Scientist: How does this starting design, a 65-residue minibinder, sit on its target, a universal stress protein from Hyphomicrobiales?

Target: MYKSILVPVDIAEPEMAEPAIAAATSFAKASGGAVRLVYVRSLVPVTYMEFVPAGFDAEQQEDAEAKLAAIAAKIDLPEAQVSAKVLIGSVHGEVLAEADASGADLVVIGSHEPGILAYVIGSNASSIVRRAKCSVLVVR

Starting binder: SLWEKAREALILKAPLNEESVKEAEEFRKKVVKWYEKKIADTGDRVVVEREEDGDNVYFFIMVLP

This is the structural model for those sequences.
């Protein structure tokens, strides 16, 4: 049964991830598996970088890491079975790459758009579901 | 659609290979059993639909009034 579970989270809307986290937690308890939360930061376009204060990227990374760690700390699993990672890039691209690199056997994502999953699973969710080399669970 | 009417719903996608499909089927059975216990006295029902698209199989698992 699934033992390496990846859960994408938007730290700006952490409540949107609650169903996915709850599902991943339940299944990790049953399997003895691990849950990894990921958040993907957007790249800052090069043309805007000339006005960015020194240390801006490092501060954004540290802030994102702290927020994701706070979400991870609430997960009802032993600390050794929970991890968090902040990535930079496109959401679906980085999630797919991390699933491959971490050896994830399940990606769990939330869908908050009613009525669209058979046809439309939000644009990032649909890309992840169709392109992942591993299984994907979509939770409403 | 049934998805819109469901009280609870999941989609499980697995790549079309023997190992992944077998694992997904085992998971689907566990989820259905879990929902059936949860809803035993409610009058609700569990519905499972299976679809494929050449690369993947999809299990729609829904709890309906």
């Amino acid at each position: 049964m699934y033992k390496s579970i990846l859960v994408p989270v938007d730290i700006a809307e952490p409540e949107m991830a609650e169903p996915a986290i709850a599902a991943a937690t339940s299944f990790a308890k049953a399997s003895g598996g691990a849950v990894r939360l990921v958040y993907v930061r957007s790249l800052v376009p090069v043309t805007y970088m000339e006005f960015v204060p020194a240390g801006f990227d490092a501060e954004q990374q540290e802030d994102a890491e702290a927020k994701l760690a706070a979400i991870a700390a609430k997960i009802d699993l032993p600390e050794a079975q929970v991890s968090a990672k902040v990535l930079i890039g496109s959401v679906h691209g980085e999630v797919l790459a991390e699933a491959d690199a971490s050896g994830a056997d399940l990606v769990v994502i939330g869908s908050h758009e009613p009525g669209i999953l058979a046809y439309v699973i939000g644009s990032n969710a649909s890309s992840i579901v169709r392109r992942a080399k591993c299984s994907v669970l979509v939770v409403r | 659609s049934l998805w819109e009417k469901a009280r609870e719903a999941l989609i499980l996608k697995a790549p079309l290979n023997e190992e992944s499909v077998k694992e997904a089927e085992e998971f689907r059975k566990k989820v259905v059993k879990w929902y059936e216990k949860k809803i035993a006295d409610t009058g609700d029902r569990v519905v499972v639909e299976r679809e494929e698209d050449g690369d993947n199989v999809y299990f729609f698992i829904m709890v309906l009034p």

Colleague: The structures and all changes in binding are computed, not measured. The binder's first strand pairs with a target strand, its Ala9, Ile11 and Lys13 forming backbone hydrogen bonds with target Arg140, Val138 and Val136. Its first helix lies against target Met1, Tyr2 and Phe27, while binder Asp53 and Tyr58 reach target Arg130. Both chains have a Phe27.

Scientist: What does L10K do?

Colleague: Predicted binding is essentially unchanged, so the start remains the best design so far. On the first strand, lysine rests against target Leu137 and Val139 as leucine did, probably using its long hydrocarbon stem. Binder Ile11 also gains packing against target Val138.

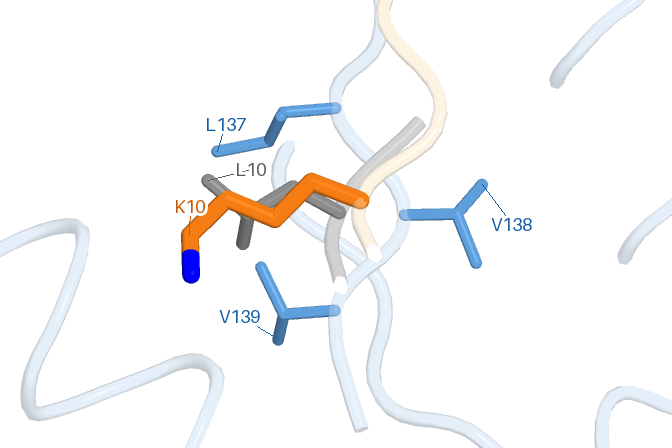
L10K beside target Leu137, Val138 and Val139, with the old side chain gray, the new one orange and target residues blue. In every panel, a dashed line is a polar contact in that particular model; only those that persist from model to model count as bonds in the text.

Scientist: And K13F, along the same strand?

Colleague: Predicted binding is greatly reduced. Binder Lys13 hydrogen-bonds to the backbone of target Val129, Ala132 and Cys134, where a helix gives way to a loop. Phenylalanine cannot donate those bonds, which may be why this design has no reliable placement.

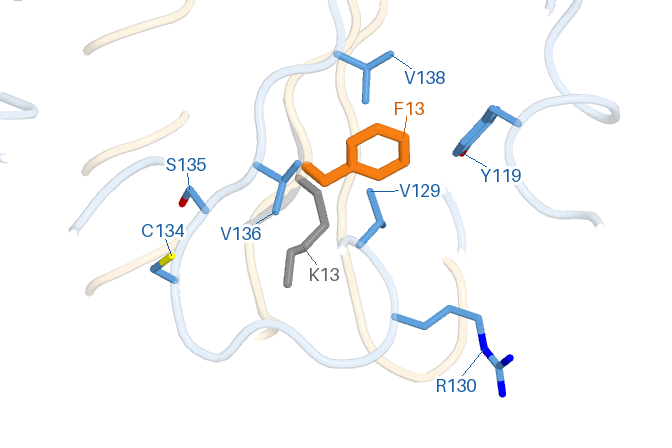
K13F with target Val129, Cys134 and Val136.

Scientist: What about K13H+K30S?

Colleague: That is a far poorer predicted binder, with no settled pose. Histidine probably falls short of the backbone that Lys13 reached, and serine offers less than the helix's Lys30 laid against target Met1. Either mutation could be responsible.

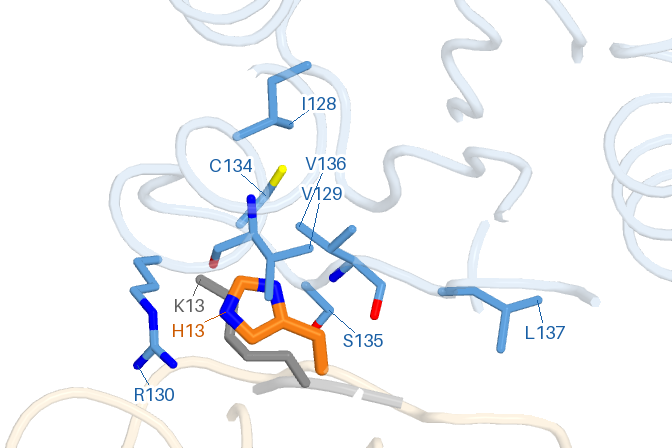
K13H laid onto the earlier pose, near target Val129, Cys134 and Val136.

Scientist: How does A24Y+K30M fare in the helix?

Colleague: Predicted binding is sharply reduced. Binder Ala24 only grazed target Tyr2, and Lys30 leaned on target Met1. Tyrosine might crowd the space alanine occupied, but the new pose is uncertain and the effects cannot be separated.

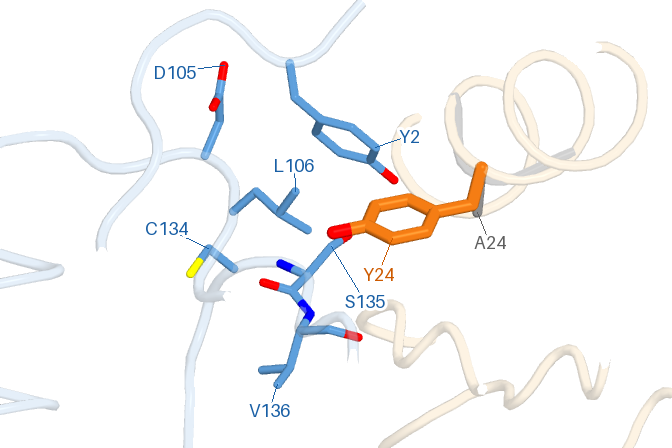
A24Y overlaid on the earlier pose, with target Tyr2, Asp105 and Leu106.

Scientist: What happens with E26D+D53L?

Colleague: It is a much poorer predicted binder and cannot be placed reliably. Leucine removes the salt bridge from binder loop residue Asp53 to target Arg130. That seems a likelier cost than shortening the helix's Glu26, which just brushed target Met1, but neither mutation appears alone.

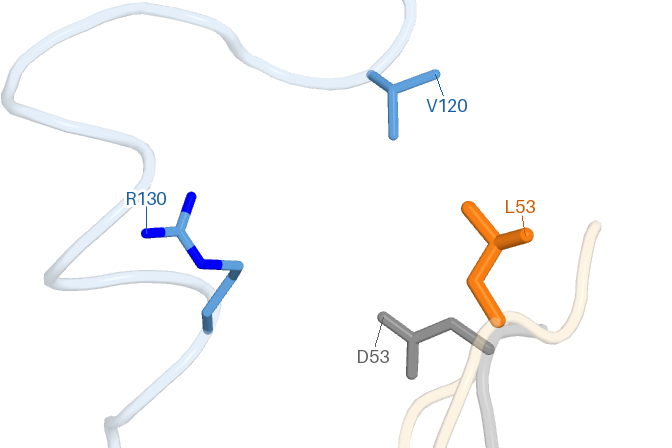
D53L with target Val120 and Arg130.

Scientist: And F27Y on the binder?

Colleague: Predicted binding is reduced. This helix phenylalanine nestles among target Met1, Tyr2, Phe27 and Leu137. An added hydroxyl may be hard to accommodate in that largely nonpolar patch, though there is no dependable pose to show it.

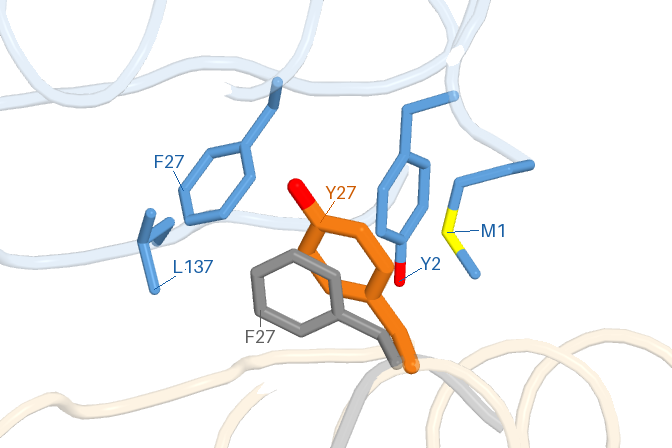
F27Y laid onto the earlier pose, among target Met1, Tyr2, Phe27 and Leu137.

Scientist: What comes of A24L+F27A?

Colleague: A far poorer predicted binder, with its position unresolved. Alanine removes the ring from that same patch. Leucine at binder position 24, near target Tyr2, apparently cannot make up for it and may add crowding of its own.

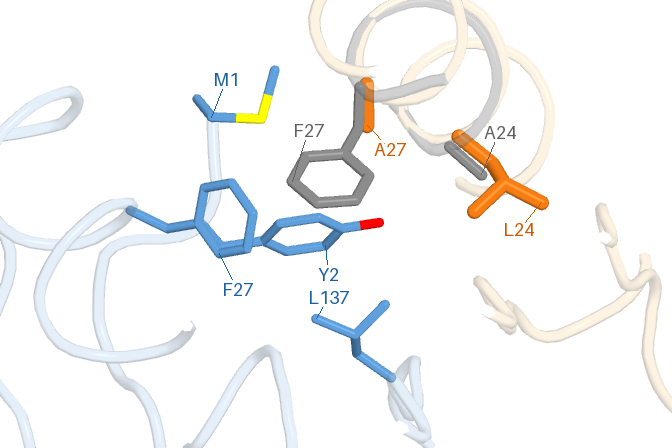
A24L+F27A overlaid on the earlier pose, with target Met1, Tyr2, Phe27 and Leu137.

Scientist: How about I11P+K13R in the first strand?

Colleague: Predicted binding is heavily reduced, and no clear pose emerges. Proline lacks the amide hydrogen used in strand pairing, so it could disrupt Ile11's pairing with target Val138. Arginine keeps Lys13's charge, but its broader tip may fit poorly by target Val129 and Ala132. Their shares are unknown.

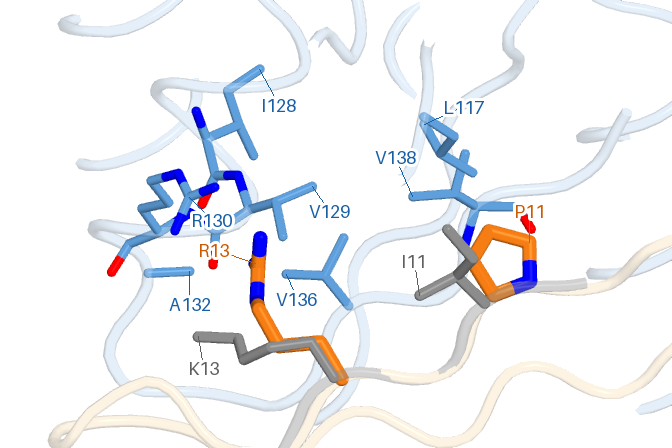
I11P+K13R laid onto the earlier pose, near target Val129, Ala132, Val136 and Val138.

Scientist: What does L12F give?

Colleague: A poorer predicted binder. Leu12, on the pairing strand, sits against target Leu137. Phenylalanine is also hydrophobic, so its size or shape may be the trouble, although its contacts are uncertain.

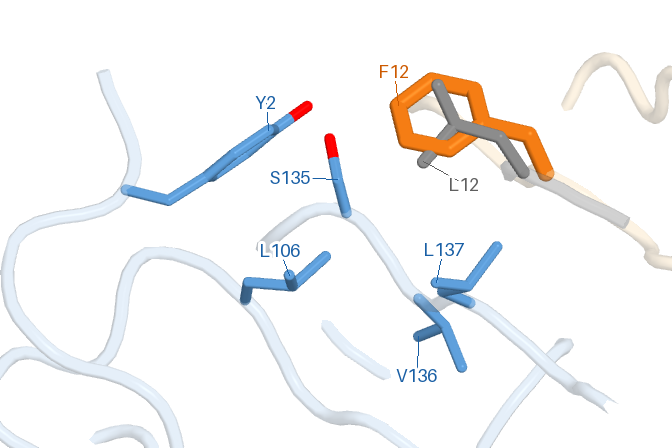
L12F with target Tyr2, Leu106 and Leu137.

Scientist: And A24E+K30R?

Colleague: Predicted binding is much reduced, with no trustworthy placement. Glutamate brings bulk and charge where Ala24 skimmed target Tyr2, and arginine replaces the lysine against target Met1. Every design enlarging Ala24 has suffered, suggesting limited room, but each carries another mutation.

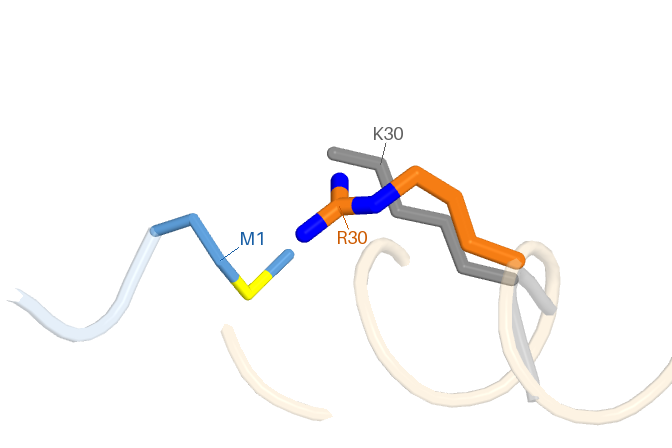
K30R overlaid on the earlier pose, beside target Met1.

Scientist: What about Y58M, on the third strand?

Colleague: Predicted binding is reduced. Binder Tyr58 hydrogen-bonds to target Arg130, and methionine has neither its hydroxyl nor its ring. Losing that bond is a plausible cause, though the new pose is unclear.

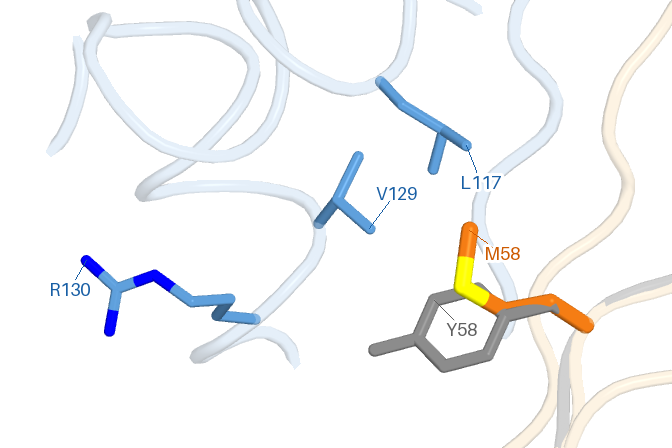
Y58M with target Leu117, Val129 and Arg130.

Scientist: How does L12P turn out?

Colleague: It is a far poorer predicted binder, without a convincing pose. Proline removes the leucine that met target Leu137 and probably distorts the strand between binder Ile11 and Lys13, both of which pair with the target.

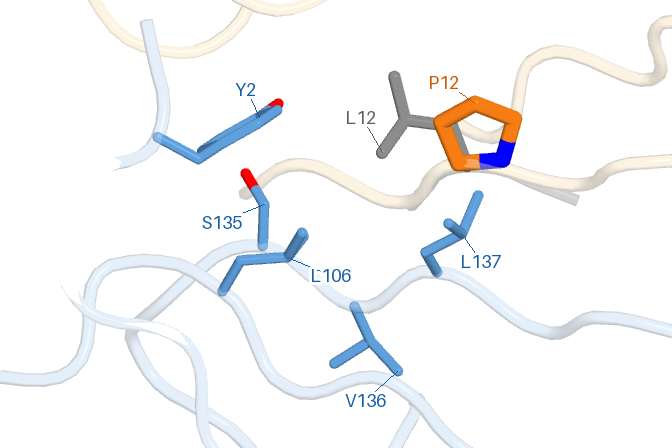
L12P laid onto the earlier pose, near target Ser135, Val136 and Leu137.

Scientist: What happens with L10M+R28K?

Colleague: Predicted binding is improved, and this replaces the start as the best design so far. Binder Met10 touches target Leu137 and Val139 just as leucine did, while helix position 28 has no lasting target contact before or after. Flexible methionine may fit more comfortably, but the contacts don't explain the gain or say which mutation supplies it.

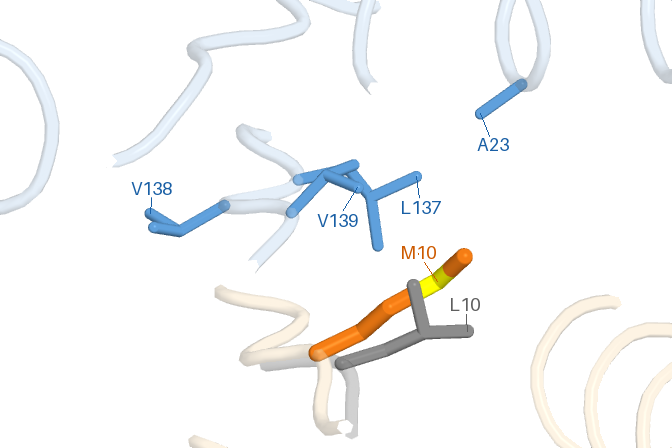
L10M with target Ala23, Leu137 and Val139.

Scientist: Keeping both, what does K30E do?

Colleague: It gives a much better predicted binder, now the best design so far. Binder Lys30 lay against target Met1, whereas Glu30 only brushes target Phe27. A helical turn away, binder Trp34 gains packing against target Ser26 and Phe27. Glutamate shows no salt bridge to the target, so the benefit may be indirect, through how the helix settles.

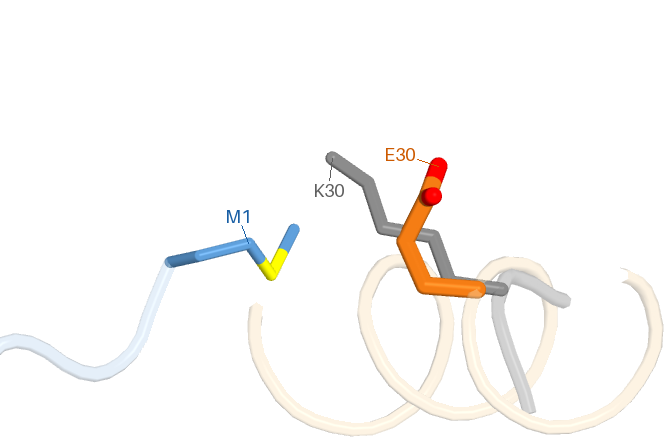
K30E beside target Met1.

Scientist: And adding A14L+V31M to that design?

Colleague: Predicted binding is greatly reduced. Ala14 on the binder's strand hardly met target Ser135, while Val31 on its helix rested on target Phe27. Both replacements are larger and either might force the surfaces apart, but no reliable pose confirms this.

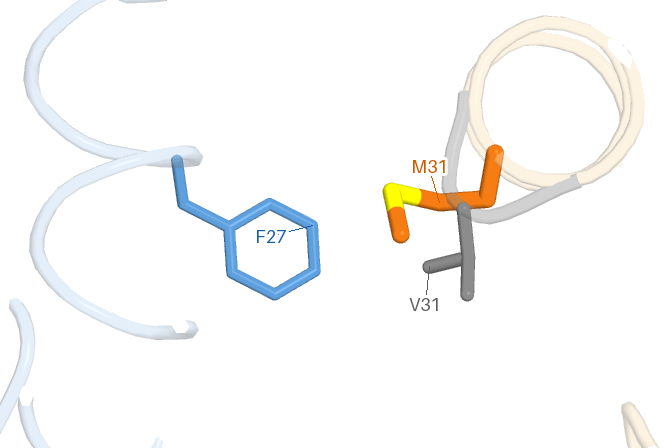
V31M beside target Phe27.

Scientist: How does A6Q+E23V compare with the best design so far?

Colleague: It is a poorer predicted binder. In the binder's opening loop, Gln6 loses Ala6's backbone hydrogen bond to target Arg140 and makes only glancing contacts. Binder Trp3 also loses its bond and packing with that arginine, and Trp34 its packing against target Ser26. On the helix, Val23 still meets target Tyr2 and removes a negative charge near target Asp105, but any relief seems outweighed.

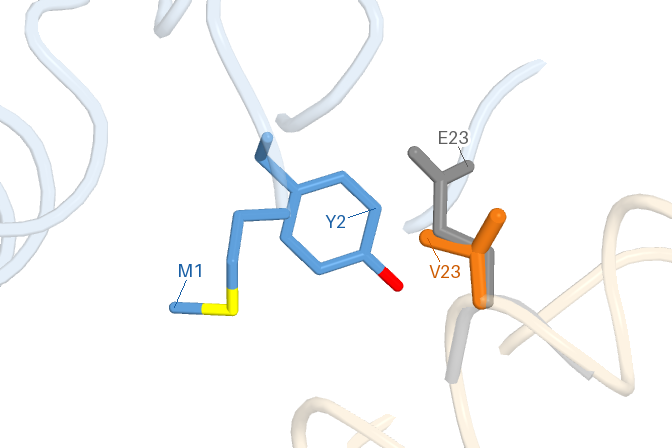
E23V with target Met1 and Tyr2.

Scientist: What about K13H+E26R?

Colleague: Predicted binding is sharply reduced, leaving the pose undetermined. Binder Glu26 has no persistent target contact in the best design so far, so suspicion falls on losing Lys13's bonds to target Val129, Ala132 and Cys134. The arginine could still contribute.

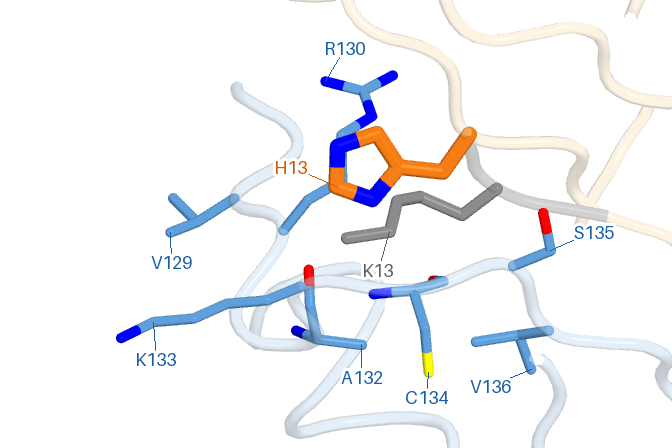
K13H with target Val129, Ala132 and Cys134.

Scientist: And I11S+K13L?

Colleague: That design is a much poorer predicted binder, with no firm placement. Serine could in principle keep Ile11's backbone bond to target Val138, though it favors strands less. Leucine cannot reproduce Lys13's side-chain hydrogen bonds. Both may hurt.

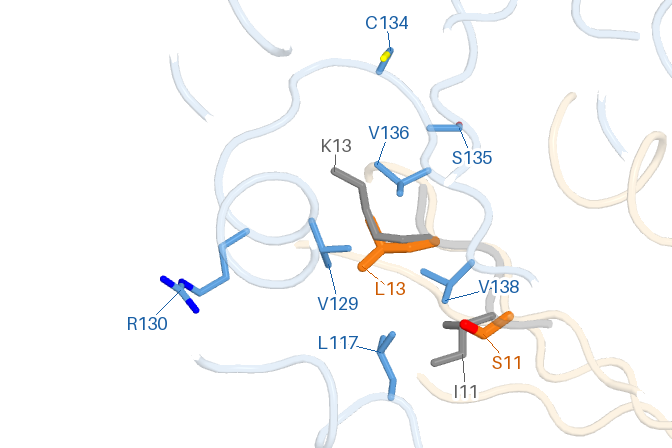
I11S+K13L with target Leu117, Val129, Val136 and Val138.

Scientist: What does W34F do in the helix?

Colleague: Predicted binding is improved, and the mutation is kept. Binder Trp34 hydrogen-bonded to target Ser26 and lay against both it and target Phe27. Phe34 retains only the Phe27 contact, and binder Met10 now reaches that ring too. The smaller side chain may allow a snugger hydrophobic cluster, worth more than the lost bond.

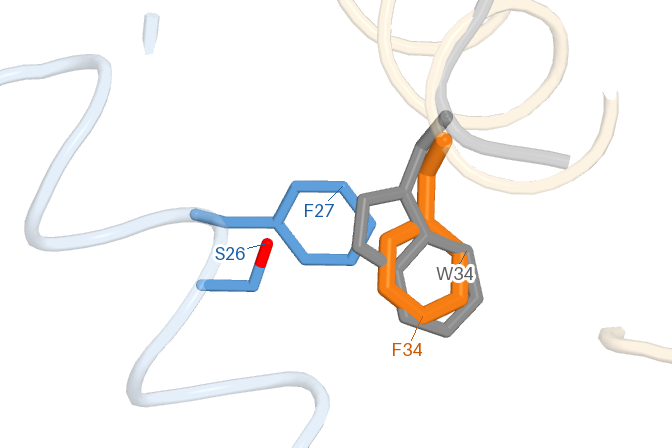
W34F with target Ser26 and Phe27.

Scientist: Which design is best overall?

Colleague: The one carrying L10M+R28K+K30E+W34F. It is a far better predicted binder than the start, with a confidently modelled interface.

Final binder: SLWEKAREAMILKAPLNEESVKEAEEFKKEVVKFYEKKIADTGDRVVVEREEDGDNVYFFIMVLP

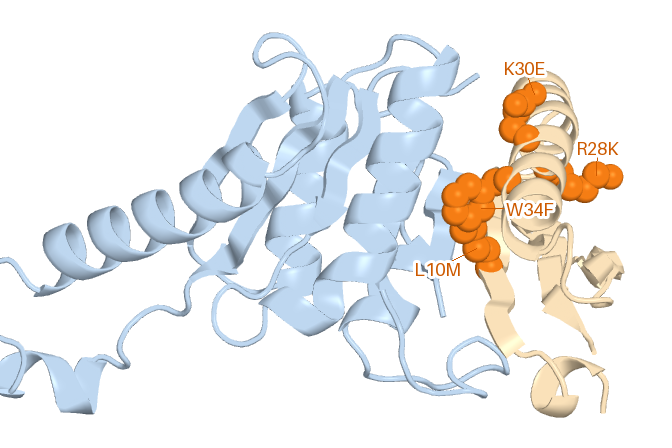
The whole final complex, with the target pale blue, the binder pale orange and side chains that differ from the start as orange spheres.

Scientist: So what does this target want from a binder?

Colleague: The predictions favor a strand paired with target Val136, Val138 and Arg140, carrying Lys13 to bond with the backbone of target Val129, Ala132 and Cys134. Beside it, they favor Leu12 against target Leu137. Binder position 10 is more tolerant, accepting leucine, lysine or methionine, all with enough nonpolar length to meet target Leu137 and Val139.

On the binder's helix, they favor Phe27 in the patch formed by target Met1, Tyr2, Phe27 and Leu137, with Val31 and Phe34 against the target's Phe27. Glutamate is preferred to lysine at position 30, where it rests on target Met1 in the final complex. Binder Tyr58 and perhaps Asp53 seem worth keeping, although their starting contacts with target Arg130 are not evident in that complex. So do the backbone bonds from binder Trp3 and Ala6 to target Arg140.

The predictions argue against replacing Lys13, putting proline in the pairing strand, a phenylalanine at position 12 or a hydroxyl on the binder's Phe27. Extra bulk at binder positions 14, 24 and 31 also looks risky, though that evidence comes only from paired mutations.